Researcher: The target is a translation elongation factor EFTu/EF1A C-terminal domain-containing protein from Xanthomonadaceae.

Target sequence: MNPDVAIEVRFKTPDEGGRTKSIKAQTYSCPMLIDEEGYDCRLLLKGDEILLGERYVIDVKFMNADLVLPKLFVDKAISLWEGKIIATGRILRIYS

Starting nanobody, numbered sequentially along the chain: QVQLQESGGGLVQAGGSLRLSCAVSGSDLSSFRMGWYRQAPGKQREFVASIFSDGDTNYRDSVKGRFTISRDNAKNTVYLQMNSLKPEDTAVYYCNALSVKGVSVGKAYEYWGQGTQVTVSS

Modeller: Every structure and outcome here comes from a computed prediction, not from a measurement.

Researcher: What happens with D54P in CDR2, plus L98P and K107N in CDR3?

Modeller: That variant is expected to be a much weaker binder, with no reliable pose. In the baseline, the binder's Asp54 forms a salt bridge with target Arg93, its Leu98 rests on target Leu92, and its Lys107 lies against target Glu54 and Tyr56. Prolines could distort both loops, but no single replacement can be blamed.

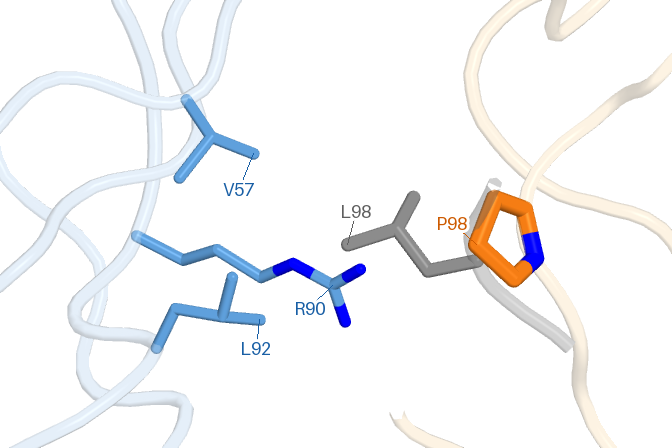
L98P laid onto the earlier design's pose, with the old side chain gray, the new one orange, and target Val57, Arg90 and Leu92 blue. Here and below, any dashes link polar atoms that lie close in one sampled model; the text goes by what most predictions agree on, which may be fewer bonds.

Researcher: And F52L and D54L in CDR2, with L98F?

Modeller: Again, expect a much weaker binder, with no dependable placement. The binder's Phe52 normally covers target Leu92 and Arg93. This variant removes that ring, drops a charge partner for Arg93 and adds bulk beside Leu92. Staying hydrophobic is apparently not enough.

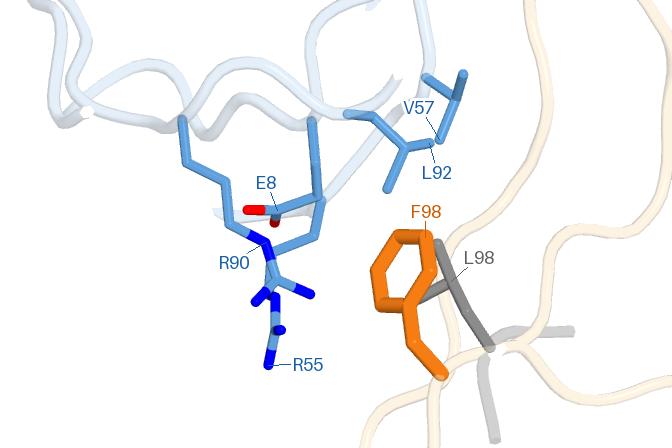
L98F near target Glu8, Arg55, Val57, Arg90 and Leu92.

Researcher: What about R33Q in CDR1, F52V, and S104D in CDR3?

Modeller: The prediction is a weaker binder. In the nanobody, Gln33 keeps the contact with target Leu92 and removes a positive charge near target Arg90. However, Val52 loses Leu92 and touches only Arg93. Asp104 lies against target Lys46, but trades serine's hydrogen bond to target Asp48 for a probably repulsive pairing of negative charges.

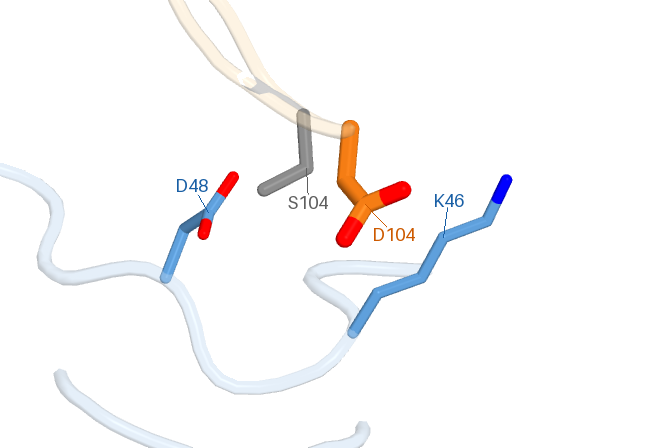
S104D beside target Lys46 and Asp48.

Researcher: Suppose we combine F52T, D54T and L98Q.

Modeller: A much weaker binder is expected, and its position on the target is uncertain. Polar side chains replace both the binder's Phe52 and Leu98, which cover target Leu92, and threonine cannot make aspartate's salt bridge to target Arg93. Any of these losses could matter.

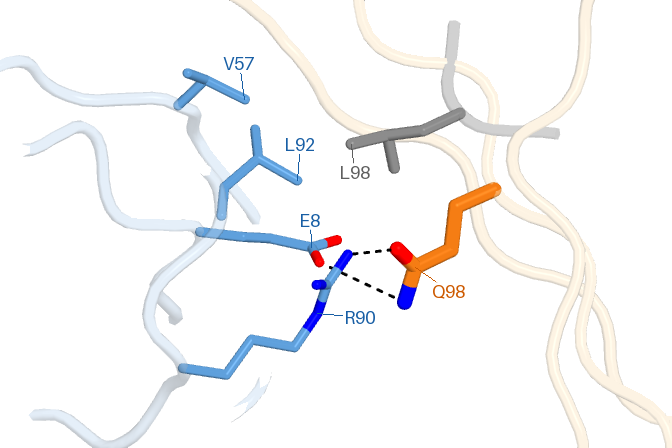
L98Q with target Glu8, Val57, Arg90 and Leu92.

Researcher: What does F52V do alone?

Modeller: It is expected to make a weaker binder. Valine still touches target Arg93 but no longer reaches target Leu92, which suggests it is too short to span both. This replacement could account for the loss seen when it came with R33Q and S104D.

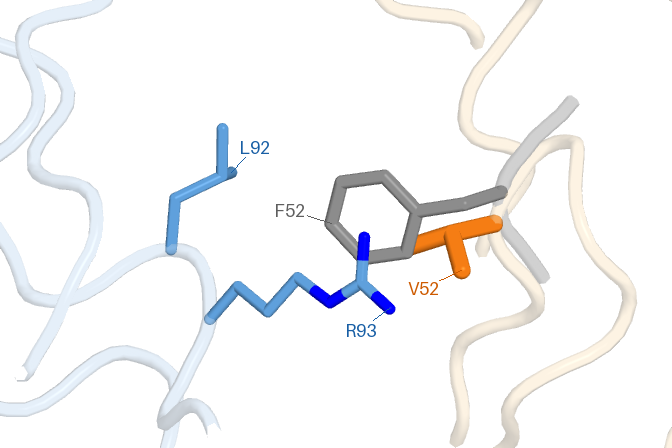
F52V next to target Leu92 and Arg93.

Researcher: How about F52Y together with D54F?

Modeller: This pair is expected to give a much weaker binder, without a trustworthy pose. Tyrosine preserves the ring that sits over target Leu92 and Arg93, while phenylalanine removes the acid that pairs with Arg93. Losing the charge is a plausible cause, though the pair alone cannot show it.

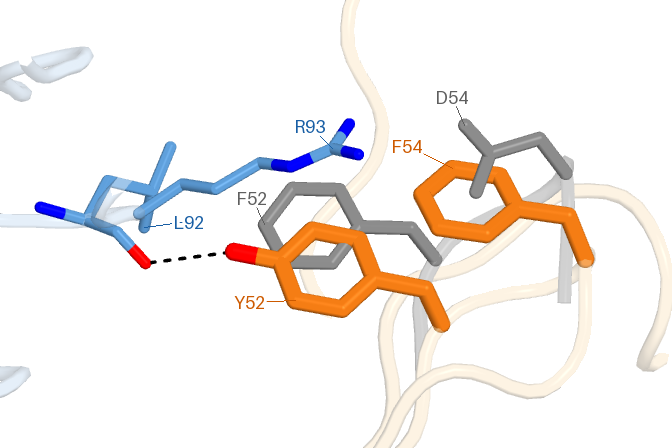
F52Y and D54F near target Leu92 and Arg93.

Researcher: And N58Y, in CDR2?

Modeller: That is expected to be a much stronger binder. The asparagine touches only target Val74. Tyrosine keeps that contact, lies against target Arg93 and hydrogen-bonds to the backbone of target Ile94. A broad ring with a polar tip seems well suited to bridging these residues, even though the binder's Arg33 loses touch with target Leu92. N58Y joins the baseline.

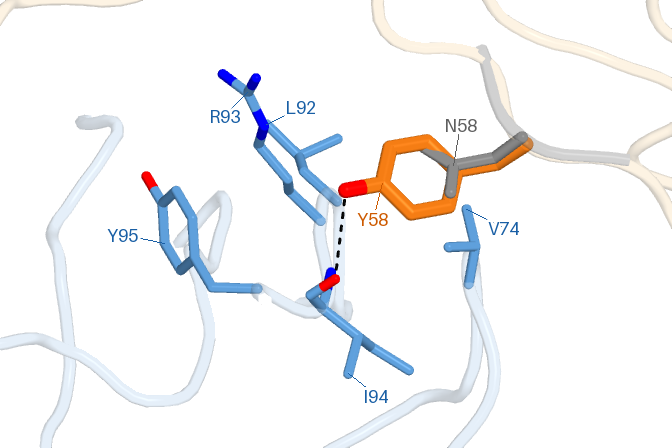
N58Y among target Val74, Leu92, Arg93, Ile94 and Tyr95.

Researcher: From there, what about D56S and Y58D in CDR2, with G106L in CDR3?

Modeller: The variant comes out as a much weaker predicted binder. Its Ser56 offers target Arg93 a hydrogen bond where aspartate made a salt bridge. Its Asp58 keeps target Val74 but gives up Arg93 and the Ile94 backbone. Its Leu106 preserves the backbone hydrogen bond to target Val57, and its Arg33 regains target Leu92. The damage therefore probably lies in CDR2.

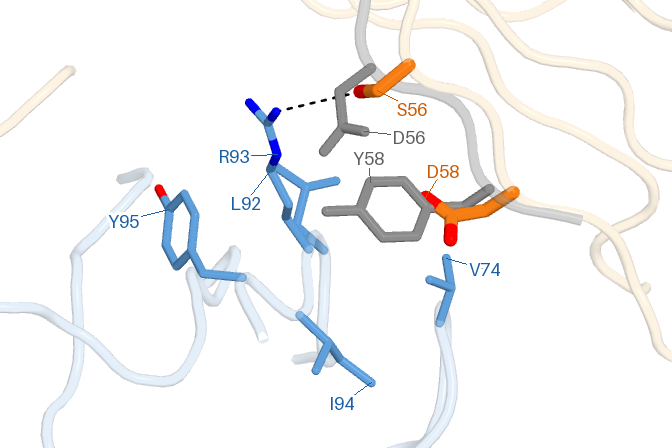
Y58D and D56S with target Val74, Leu92, Arg93, Ile94 and Tyr95.

Researcher: What comes of F32L in CDR1 and S104Y?

Modeller: Together they are expected to make a stronger binder, and both enter the baseline. Neither phenylalanine nor leucine at binder position 32 makes lasting contact with the target. At position 104, serine touches target Lys46 and hydrogen-bonds to Asp48, whereas tyrosine lies against both. Broader coverage of that loop might help, but an indirect effect of F32L is also possible.

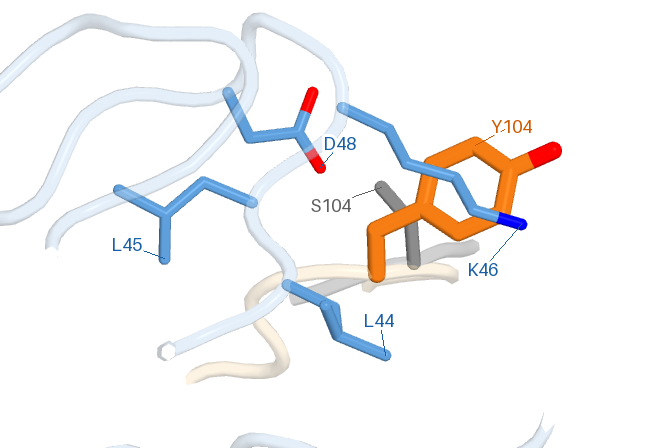
S104Y beside target Leu44, Leu45, Lys46 and Asp48.

Researcher: And D54E, with V103T and G106K in CDR3?

Modeller: The expectation is a stronger binder, so all three are carried forward. The binder's Glu54 keeps the salt bridge to target Arg93. Its Thr103 hydrogen-bonds to target Asp48, where valine had no consistent contact. Its Lys106 retains the backbone bond to target Val57 and adds side-chain contact that glycine cannot offer.

Nearby, the binder's Tyr104 gains target Leu45 and its Val105 gains target Ile50, while its Lys107 stops resting against target Glu54. CDR3 appears to fit more closely, though the credit cannot be divided.

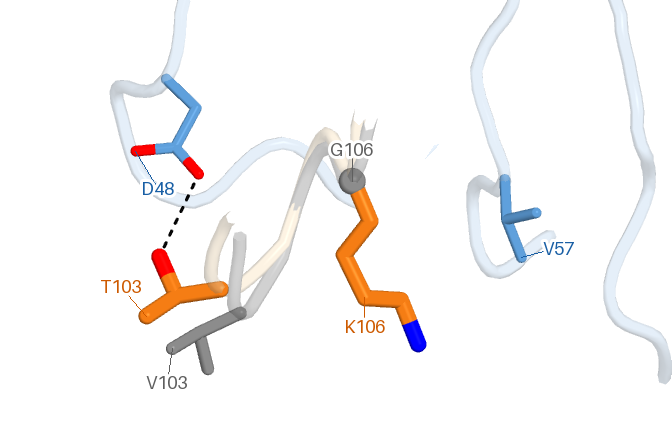
G106K and V103T with target Asp48 and Val57.

Researcher: What if we make Y58V, L98G and Y104L?

Modeller: You would expect a much weaker binder. In the nanobody, Val58 holds only target Val74, losing the packing and hydrogen bonds at Arg93 and Ile94. Gly98 has no side chain to cover target Leu92, and Phe52 also slips off it, although Arg33 makes contact there. Leu104 keeps only target Lys46, and the hydrogen bonds from binder residues 103 to 105 to target Asp48 disappear. Several parts of the interface loosen at once.

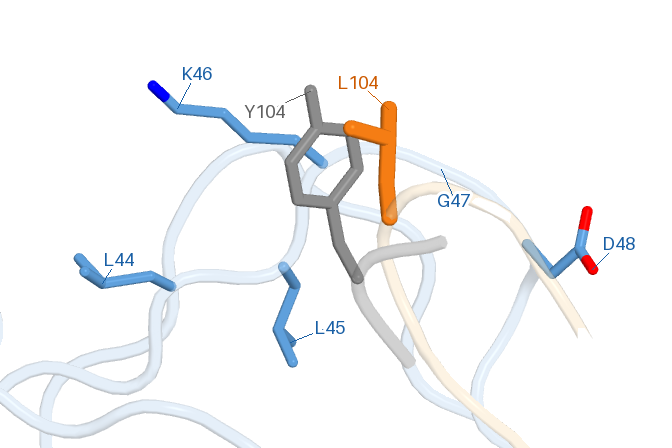
Y104L near target Leu44, Leu45, Lys46, Gly47 and Asp48.

Researcher: How does V100I in CDR3 fare?

Modeller: It is expected to be a weaker binder. Both valine and isoleucine sit against target Val57, and the binder's Lys107 even regains its packing against target Glu54. The contacts do not explain the loss, though the extra methyl group may crowd a snug site.

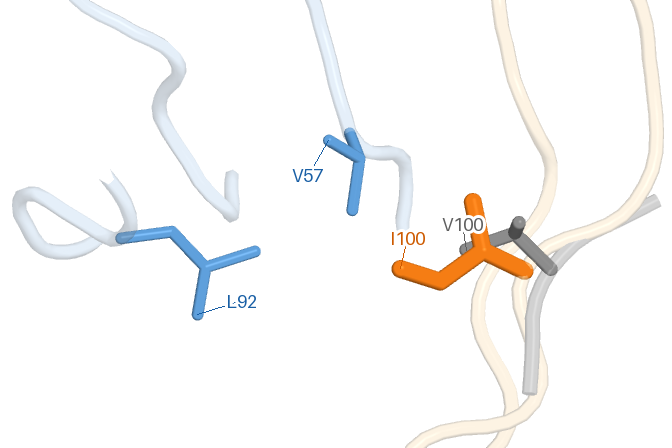
V100I beside target Val57 and Leu92.

Researcher: And Y104A?

Modeller: Predicted binding is essentially unchanged, and the baseline keeps tyrosine. Alanine no longer packs against target Asp48, but still touches target Leu45 and Lys46 and keeps the backbone hydrogen bond to Asp48. The ring seems dispensable here, which cautions against crediting it for the earlier gain with F32L.

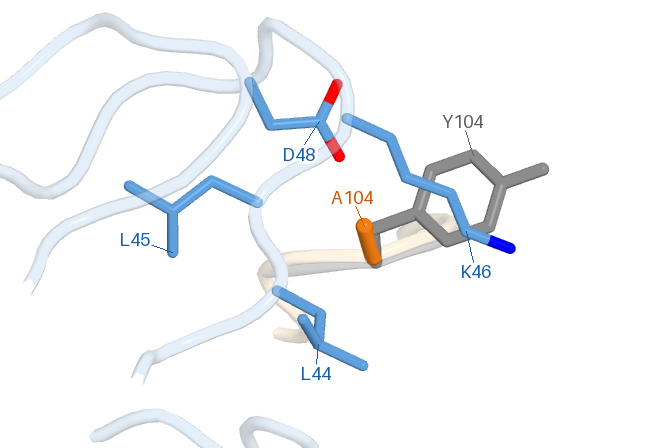
Y104A with target Leu44, Leu45, Lys46 and Asp48.

Researcher: What about R33Y, F52R and Y104T together?

Modeller: A much weaker binder is the prediction, with no convincing pose. R33Y removes a positive charge near target Arg90, but F52R introduces one beside target Arg93. Y104T alters the residue lying along target Leu45, Lys46 and Asp48. Since alanine is tolerated there, F52R is the more likely suspect.

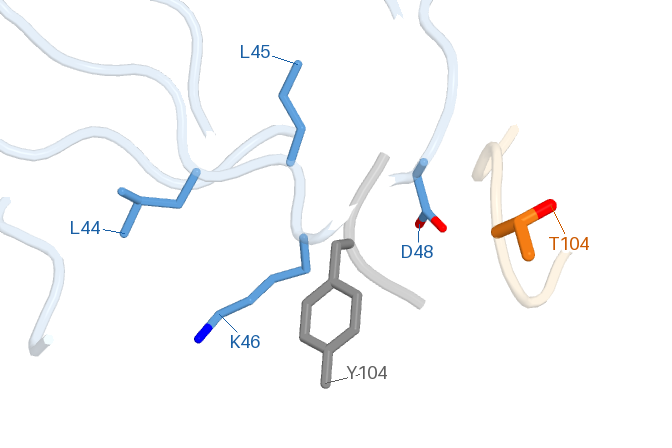
Y104T laid onto the earlier design's pose, near target Leu44, Leu45, Lys46 and Asp48.

Researcher: Then what does F52R do by itself?

Modeller: It too is expected to be a much weaker binder. Arginine gives up target Leu92 and puts its positive charge against target Arg93. The binder's Asp56 loses its salt bridge to Arg93, and its Tyr58 loses both the packing on Arg93 and the bond to the target's Ile94 backbone. Contacts regained by the binder's Arg33 and Lys107 do not compensate. Charge repulsion seems to unsettle the whole CDR2 patch.

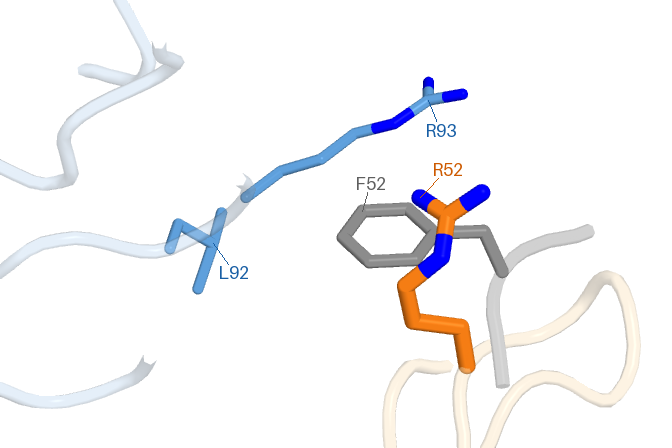
F52R beside target Leu92 and Arg93.

Researcher: And F52Y alone?

Modeller: Expect a binder of about the same strength, so phenylalanine stays. Tyrosine still lies against target Arg93 and exchanges packing on target Leu92 for a hydrogen bond to its backbone. Either ring apparently engages both residues, as valine and arginine do not. That points to D54F as the problem in the earlier pair, although the baseline has changed since.

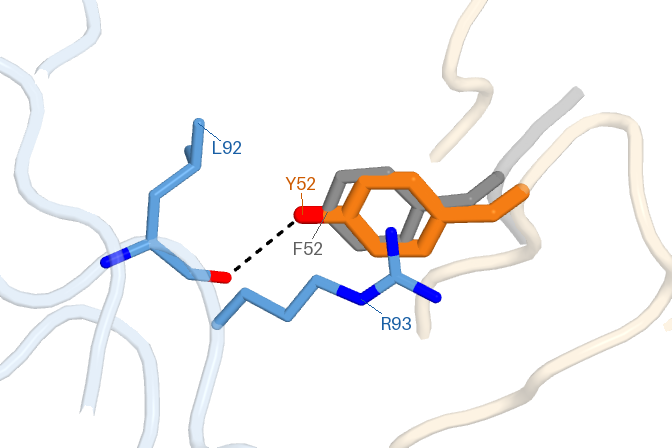
F52Y next to target Leu92 and Arg93.

Researcher: Which design is best overall?

Modeller: The one carrying F32L, D54E, N58Y, V103T, S104Y and G106K. It is expected to be a much stronger binder than the starting nanobody, and its interface is predicted with confidence.

Its sequence is: QVQLQESGGGLVQAGGSLRLSCAVSGSDLSSLRMGWYRQAPGKQREFVASIFSEGDTYYRDSVKGRFTISRDNAKNTVYLQMNSLKPEDTAVYYCNALSVKGTYVKKAYEYWGQGTQVTVSS

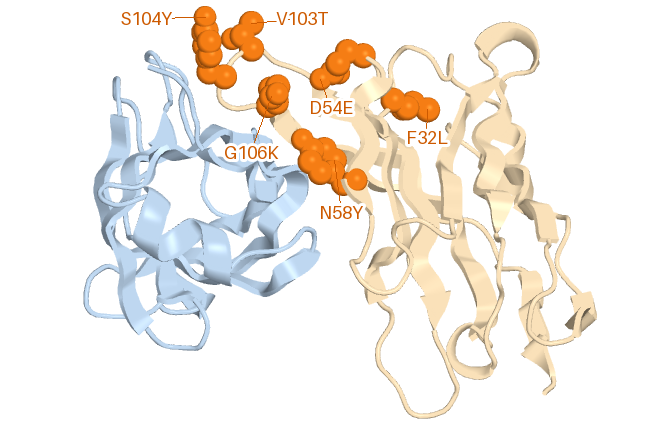
The whole final complex, with the target pale blue, the binder pale orange, and side chains that differ from the start as orange spheres.

Researcher: What does this target want from a binder?

Modeller: The predictions favor aromatic and acidic side chains around target Leu92, Arg93 and Ile94. On the binder, that means phenylalanine or tyrosine at 52, tyrosine at 58, and acids at 54 and 56. Positions 52 and 58 have the clearest support, because they were changed alone. Leu98 also covers target Leu92, while framework Phe47 and Tyr37 meet target Val74 and Arg90, respectively.

They also favor a CDR3 that follows the target's strand, with backbone hydrogen bonds from binder residues 106 and 108 to target Val57 and Arg55. The binder's Thr103 bonds to target Asp48, its Val105 fits among hydrophobic residues including target Leu45 and Ile50, and its Glu110 pairs with target Arg55 and Arg90. At binder position 100 valine is preferred to isoleucine, while 104 accepts tyrosine or alanine.

Above all, the predictions argue against a positive charge or a short side chain such as valine at binder position 52. Removing the acid at 54 or 56, or replacing Leu98 or Tyr58, also accompanies weaker predicted binding, though always alongside other replacements.